Interviewer: What is the target, and where does the binder sit?

Designer: It is a DUF1579 domain-containing protein from Planctomycetota, possibly a single domain of it. A 63-residue minibinder lies against a methionine-rich patch of strands and loops. Every structure and outcome here is a model's prediction, plausible but untested by experiment.

Interviewer: The target sequence is MLTRRLIALTAVLTLAAPLAGWAYYQQEKDKPSESPEQPSAAQMAEMMAKAAKFTQPSDHHKVLERFIGKWTHESRMFMGGQATPPEKGSAESKWMMDGRWMQSQTKGTMMGMPMQGFLVMGYDNFKMSYVGTFISSIDTAMLRFEGDLDPSGNVLILYGTLDEYLTGEHDKMVKYVWRFEGDDKIIFEIRDLPIGEKNTKVMEIVSTRVK

The starting binder is MLSIDEVIDFMRKAAKSTDNPGILMQLHIYLSFMLSERPGLTEEDKKKITDFATELTEIGKSK

In silico complex, binder last:
Amino acid sequence: MLTRRLIALTAVLTLAAPLAGWAYYQQEKDKPSESPEQPSAAQMAEMMAKAAKFTQPSDHHKVLERFIGKWTHESRMFMGGQATPPEKGSAESKWMMDGRWMQSQTKGTMMGMPMQGFLVMGYDNFKMSYVGTFISSIDTAMLRFEGDLDPSGNVLILYGTLDEYLTGEHDKMVKYVWRFEGDDKIIFEIRDLPIGEKNTKVMEIVSTRVK
Amino acid sequence: MLSIDEVIDFMRKAAKSTDNPGILMQLHIYLSFMLSERPGLTEEDKKKITDFATELTEIGKSK
Repeated sequence: MLTRRLIALTAVLTLAAPLAGWAYYQQEKDKPSESPEQPSAAQMAEMMAKAAKFTQPSDHHKVLERFIGKWTHESRMFMGGQATPPEKGSAESKWMMDGRWMQSQTKGTMMGMPMQGFLVMGYDNFKMSYVGTFISSIDTAMLRFEGDLDPSGNVLILYGTLDEYLTGEHDKMVKYVWRFEGDDKIIFEIRDLPIGEKNTKVMEIVSTRVK
Repeated sequence: MLSIDEVIDFMRKAAKSTDNPGILMQLHIYLSFMLSERPGLTEEDKKKITDFATELTEIGKSK
């Protein structure tokens, strides 16, 4: 039901369907006709207002503003209960597609190897969840994750997969957590989902805004 | 960027701290990847990496 109505509303909003409908109706001039399918201006406005809830950025998208700008960061990998020394990097995050998608380009090193990354994040007004993807220079995997903001409004918790390249474990479930500490600090963590009760940290990135 | 000594020190500690064979295999593959892809490796660096790969194998056998 919703998917078919979304498709119809999207067609009405994005292109010719509403304009063609209104243009045809406007050209019908002075017909006292029984054309009950023709929407009034008020009915069209109501349809467009309902559709805007799916198509326009919402207050949830405003949360992603907290990523926007230039950042320096320090990252650590965790393996076998050990942590690397911190490795430095940088990121720049920008809006795209009229405030619907946040993109972030990162550079740094991981366990002594150069690394580039590209993050895209948004909010799906239908699913009522944050969604995102990450790709990098270290492999051919695309990470996908989705989840929500915690009740405090300062912790973004997304769930997704992380491939275990070495074990052949495909689509291992993990937790991606961004903690906003004021406007100028973000603590990011990747944690295994527990089998049992222990979360194991895989990676931590502490980002500080440039300026 | 971490030096070769710093990376090997981390990997040695991780290998000694775990009984998980998956982690040990991850470390072997990281070493192979570093040997083939890390820019600026000297011949001394390459020897350290290959010597540590042998050490890592022995650590795994001792588990």

Would p.Met25Glu be expected to raise or lower binding?

Designer: Raise it, most likely. Neither side chain at this position in the binder's second helix makes steady target contact, so any benefit is probably indirect. Elsewhere, binder Ser17 gains a hydrogen bond to the backbone of target Gly80. This variant becomes the incumbent, our best design so far.

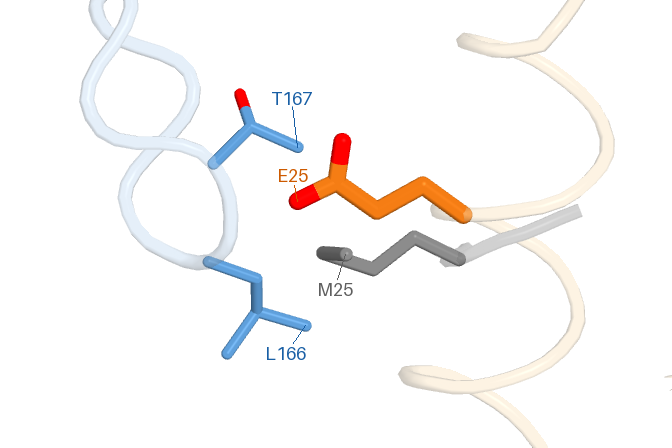
The p.Met25Glu substitution near target Leu166 and Thr167, with the old side chain gray, the new one orange and target residues blue. In every panel, a dashed line is a polar contact in that particular model; a bond that most other predictions lack is treated as absent in the text.

Interviewer: Give me a call on p.Met34Ile: keep, cut or indifferent?

Designer: Indifferent; predicted binding is flat. Both residues pack from the second helix against target Met113, so either hydrophobic shape seems to serve. Met34 stays.

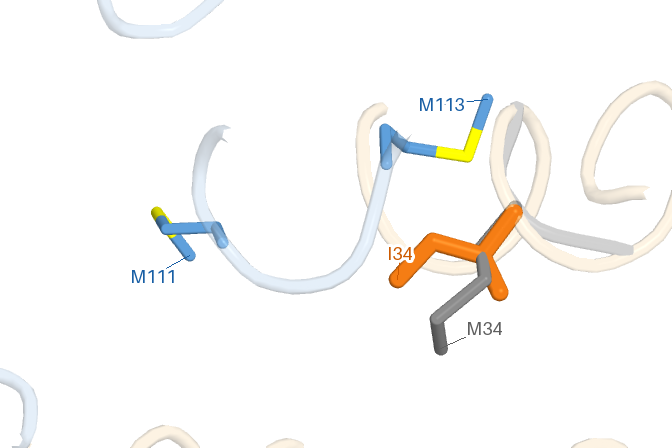
The p.Met34Ile substitution by target Met111 and Met113, with the old binder overlaid on the new pose.

Interviewer: With p.Tyr30Lys/p.Glu37Arg, would the binder hold on more firmly?

Designer: No, less firmly in the model. Both sit on the second helix. Tyr30 hydrogen-bonds to the backbone of target Met110 and Met111 and packs against Met111 and Met113. Lysine lies against Met79 and Met111 without those bonds. Arg37, like the glutamate, only grazes the target, and binder Phe33 loses target Met113. A charge among methionines may be the trouble, but the two substitutions can't be separated.

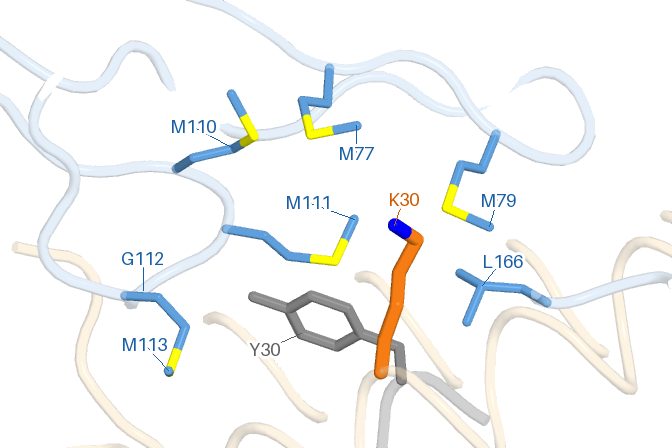
The p.Tyr30Lys substitution among target Met77, Met79, Met110, Met111 and Met113.

Interviewer: Does p.Leu2Pro/p.Ser17Ala undermine what the incumbent does well?

Designer: Yes, the prediction says it does. In the binder's opening loop, proline keeps leucine's contacts with target Pro85, Glu87 and Met111. On the first helix, alanine has no hydroxyl to bond with Gly80. Binder Arg38 also loses its bond to the backbone of target Gly112. A few new packing contacts apparently don't compensate.

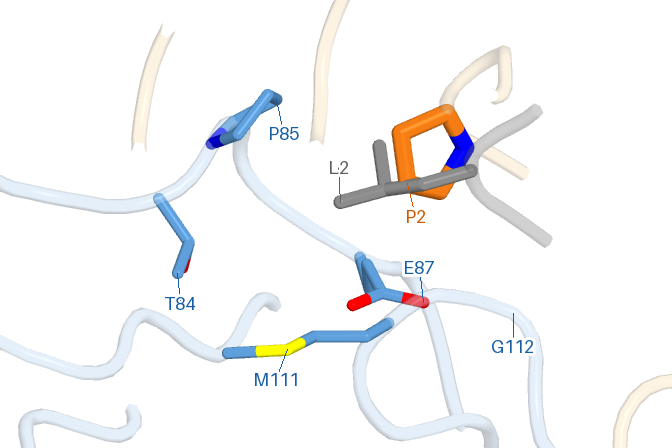
The p.Leu2Pro substitution beside target Pro85, Glu87 and Met111.

Interviewer: Weaker or stronger: the binder with p.Ser17Tyr?

Designer: Weaker, as modelled. Tyrosine loses the Gly80 bond and merely brushes target Gly80 and Gln82, although binder Gln26 picks up target Leu166. I infer that serine's short reach places a hydroxyl where this loop can use it.

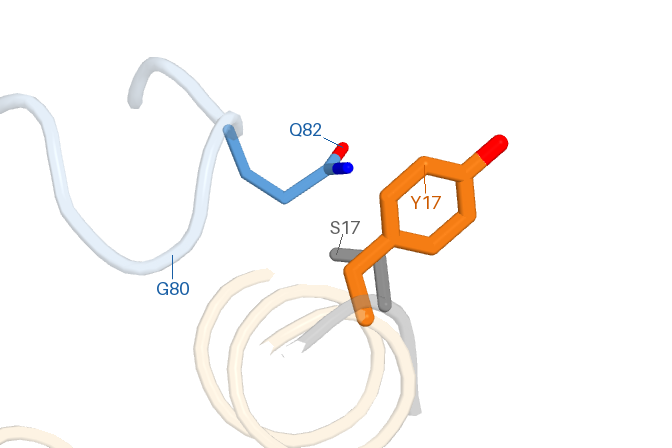
The p.Ser17Tyr substitution near target Gly80 and Gln82.

Interviewer: Would the p.Leu2Tyr variant be a stronger or weaker candidate?

Designer: Far weaker, it seems. Leucine nestles against target Pro85, Glu87 and Met111, whereas with tyrosine the model can't place the binder reliably. The ring may be too bulky, but there are no dependable contacts to check.

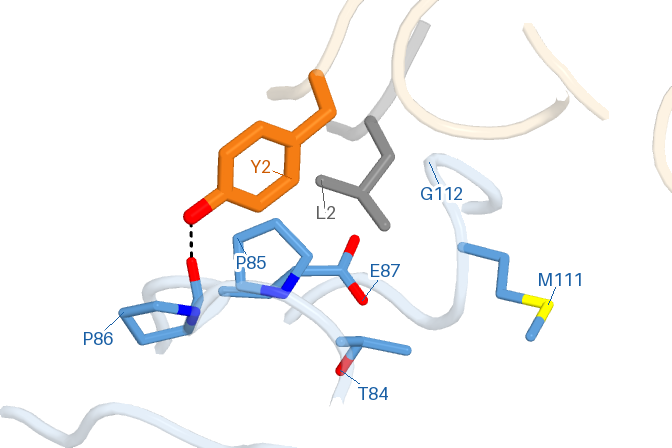
The p.Leu2Tyr substitution with target Pro85, Glu87 and Met111.

Interviewer: Should p.Ile23Asp/p.Phe33Gln raise or lower binding?

Designer: Raise it, most likely. Both are on the second helix. Asp23 rests against target Met79, as isoleucine does. Gln33 trades phenylalanine's packing on Met113 for a hydrogen bond to the backbone of target Ile138, while binder Phe10 loses Met79. The new bond is a plausible reason, though neither substitution is tested alone. Both go into the incumbent.

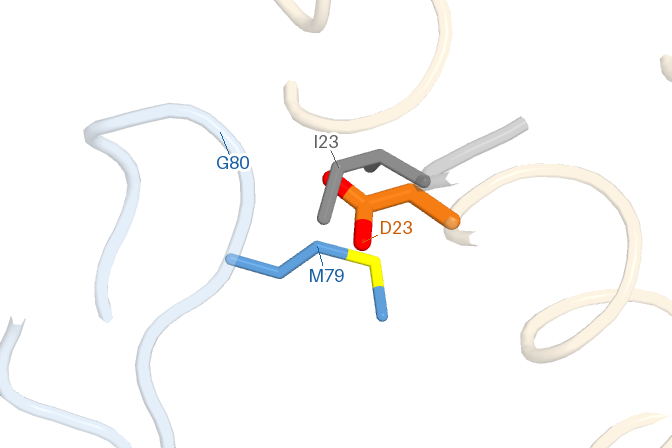
The p.Ile23Asp substitution beside target Met79 and Gly80.

Interviewer: Your call on p.Phe10Gln/p.Glu25Val?

Designer: Cut; predicted binding worsens sharply. Phe10, on the first helix, covers target Gln82, Ala83, Thr84 and Met111, but glutamine finds no lasting contact. The binder adopts a different pose, with Val25 against target Met110, where glutamate only skims Leu166. Losing the ring could remove an anchor, and valine could encourage the other arrangement.

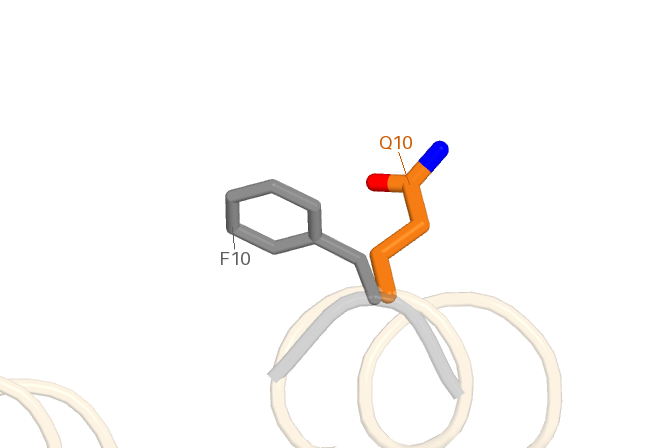
The p.Phe10Gln substitution, with the old binder overlaid on the new pose and no target residue near enough to draw.

Interviewer: Would p.Leu27Ile/p.Ile29Leu give a firmer hold?

Designer: No, about as firm as before, by prediction. These second-helix residues swap isomers and keep their partners: target Met79 for position 27 and Leu166 for position 29. Branching seems to matter little here, and the incumbent stands.

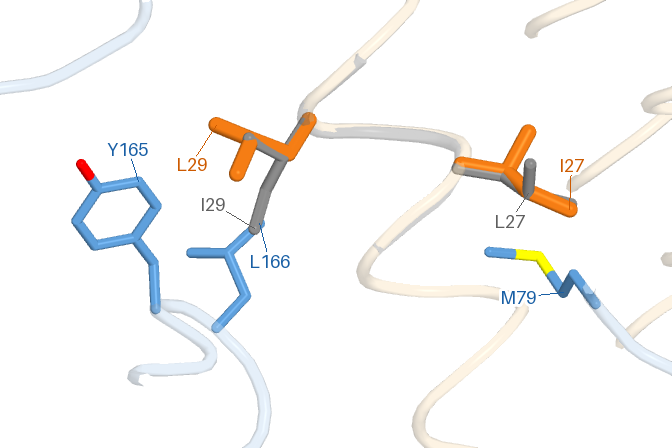
The p.Leu27Ile/p.Ile29Leu substitutions near target Met79, Tyr165 and Leu166.

Interviewer: Does p.Leu2Glu/p.Ser17Lys undermine the incumbent?

Designer: Yes, severely, in the model. Glu2 keeps leucine's contacts with target Pro85 and Glu87 but brings its negative charge close to that of Glu87. Lys17 gives up the Gly80 bond, and binder Arg38 loses its bond to Gly112. Repulsion and lost bonds could both contribute.

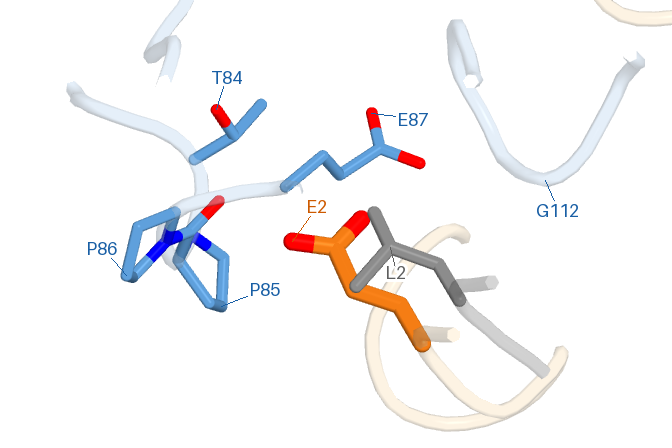
The p.Leu2Glu substitution beside target Pro85 and Glu87.

Interviewer: Weaker or stronger with p.Val7Ile/p.Phe10Trp?

Designer: Stronger, as computed. Both lie on the first helix. Ile7 packs against target Met111, which valine hardly reaches. Trp10 keeps phenylalanine's contacts with Gln82, Ala83 and Thr84, exchanges Met111 for Met77 and Met79, and hydrogen-bonds to the Gln82 backbone. Its larger ring carries an NH donor that phenylalanine lacks. The pair seems to fill the site better, despite binder Met1 losing contacts, and both are carried forward.

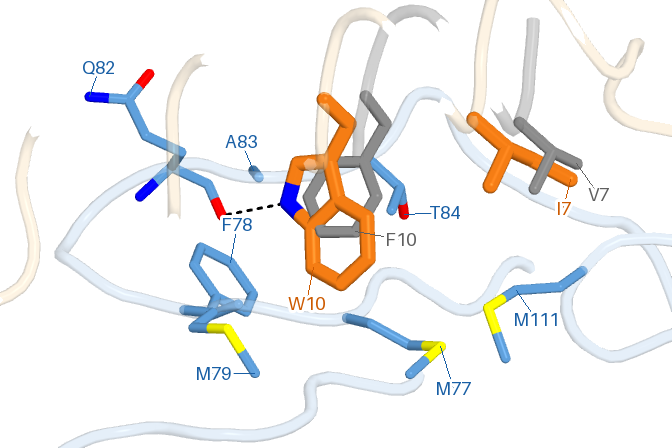
The p.Val7Ile/p.Phe10Trp substitutions against target Met77, Met79, Gln82, Ala83, Thr84 and Met111.

Interviewer: Is the p.Gln33Glu variant a stronger or weaker candidate?

Designer: Weaker, it seems. Gln33 now packs against target Met113 as well as bonding to the Ile138 backbone. Glutamate does neither, and the pose shifts, with binder Trp10 and Tyr30 leaving target Met77. Glutamate is nearly the same shape but is charged and has no side-chain donor, which suggests the amide matters.

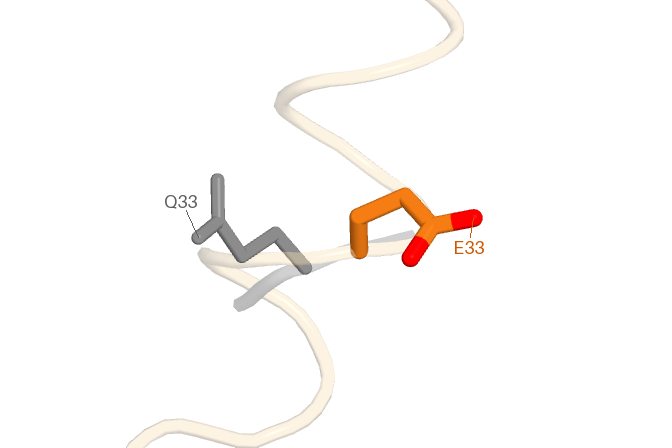
The p.Gln33Glu substitution, with the old binder overlaid on the new pose and no target residue within drawing range.

Interviewer: Would you expect p.Asp23Ala/p.Gln26Ser to raise or lower binding?

Designer: Lower it, most likely by a lot. Ala23 still touches target Met79. One turn along the second helix, Ser26 abandons glutamine's contact with Met79 and bonds to the backbone of target Tyr165 and Gly168. Meanwhile Ser17 loses its Gly80 bond, and Trp10 and Tyr30 lose Met77. New hydrogen bonds may not pay when established contacts go.

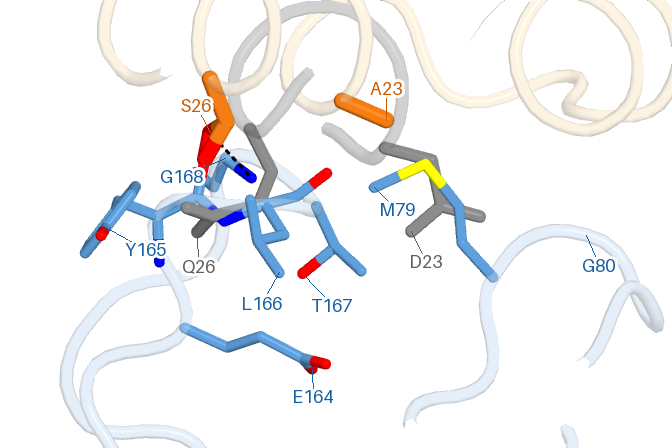
The p.Asp23Ala/p.Gln26Ser substitutions near target Met79, Tyr165 and Gly168.

Interviewer: Keep, cut or indifferent on p.Tyr30Met?

Designer: Indifferent; computed binding is flat. Tyrosine touches target Met77, Met110 and Met111, methionine only Met111, and binder Met34 loses target Met113. The contacts don't explain why this costs so little. Perhaps an uncharged, largely hydrophobic residue suffices. Tyr30 stays.

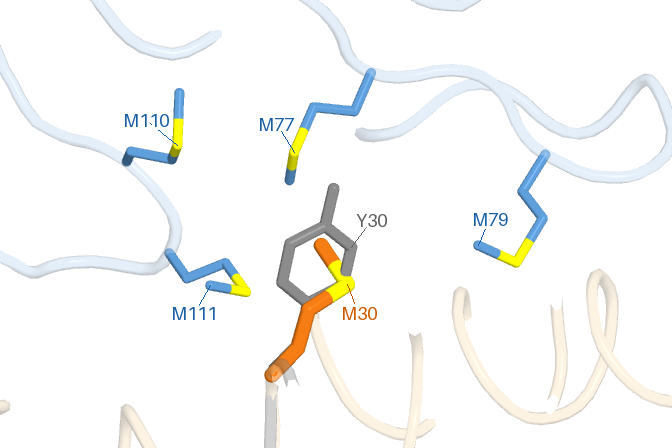
The p.Tyr30Met substitution among target Met77, Met79, Met110 and Met111.

Interviewer: Would the binder grip more firmly with p.Ala14Pro?

Designer: No, much less firmly, by prediction. Proline keeps alanine's contacts with target Met79 and Gln82, but it lacks a backbone NH and probably distorts the first helix. Fittingly, its neighbours suffer: Ile7 loses Met111, Trp10 loses Met77 while gaining other contacts, and Ser17 loses its Gly80 bond.

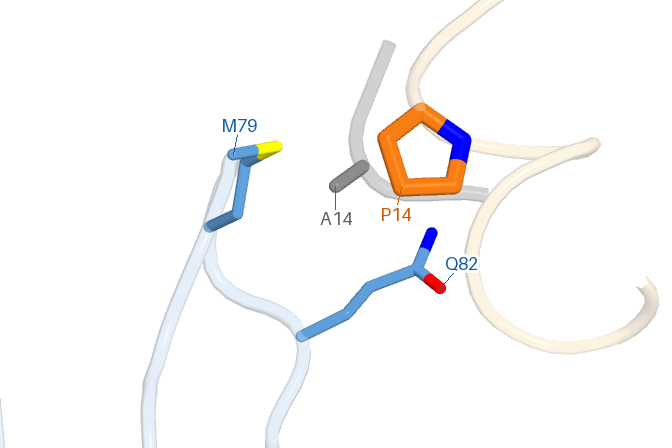
The p.Ala14Pro substitution beside target Met79 and Gln82.

Interviewer: Which design comes out best overall?

Designer: The one carrying p.Val7Ile/p.Phe10Trp/p.Ile23Asp/p.Met25Glu/p.Phe33Gln. It is predicted to bind far better than the start, with a confidently modelled interface.

Its sequence is MLSIDEIIDWMRKAAKSTDNPGDLEQLHIYLSQMLSERPGLTEEDKKKITDFATELTEIGKSK

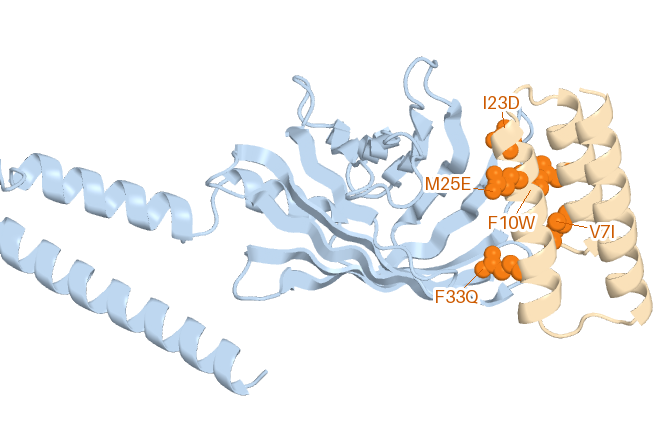
The final complex, with the target pale blue, the binder pale orange and side chains that differ from the start as orange spheres.

Interviewer: So what does this target want from a binder?

Designer: The predictions favor hydrophobic cover for its methionines and well-placed hydrogen bonds to its backbone. On the binder, that means Trp10 across target Met77, Met79 and Gln82 to Thr84, with Ile7 on Met111 and Leu2 by Pro85. Small, polar Ser17 bonds to Gly80, and the amide of Gln33 bonds to Ile138. Binder positions 27, 29, 30 and 34 tolerate the hydrophobic alternatives tried, while Glu25 and the Asp23 and Gln26 pair are best retained.

They disfavor tyrosine at binder positions 2 and 17, proline at 14 and glutamate at 33. On weaker evidence from paired substitutions, they also disfavor an acid beside target Glu87, lysine at binder position 30 and losing the ring at position 10.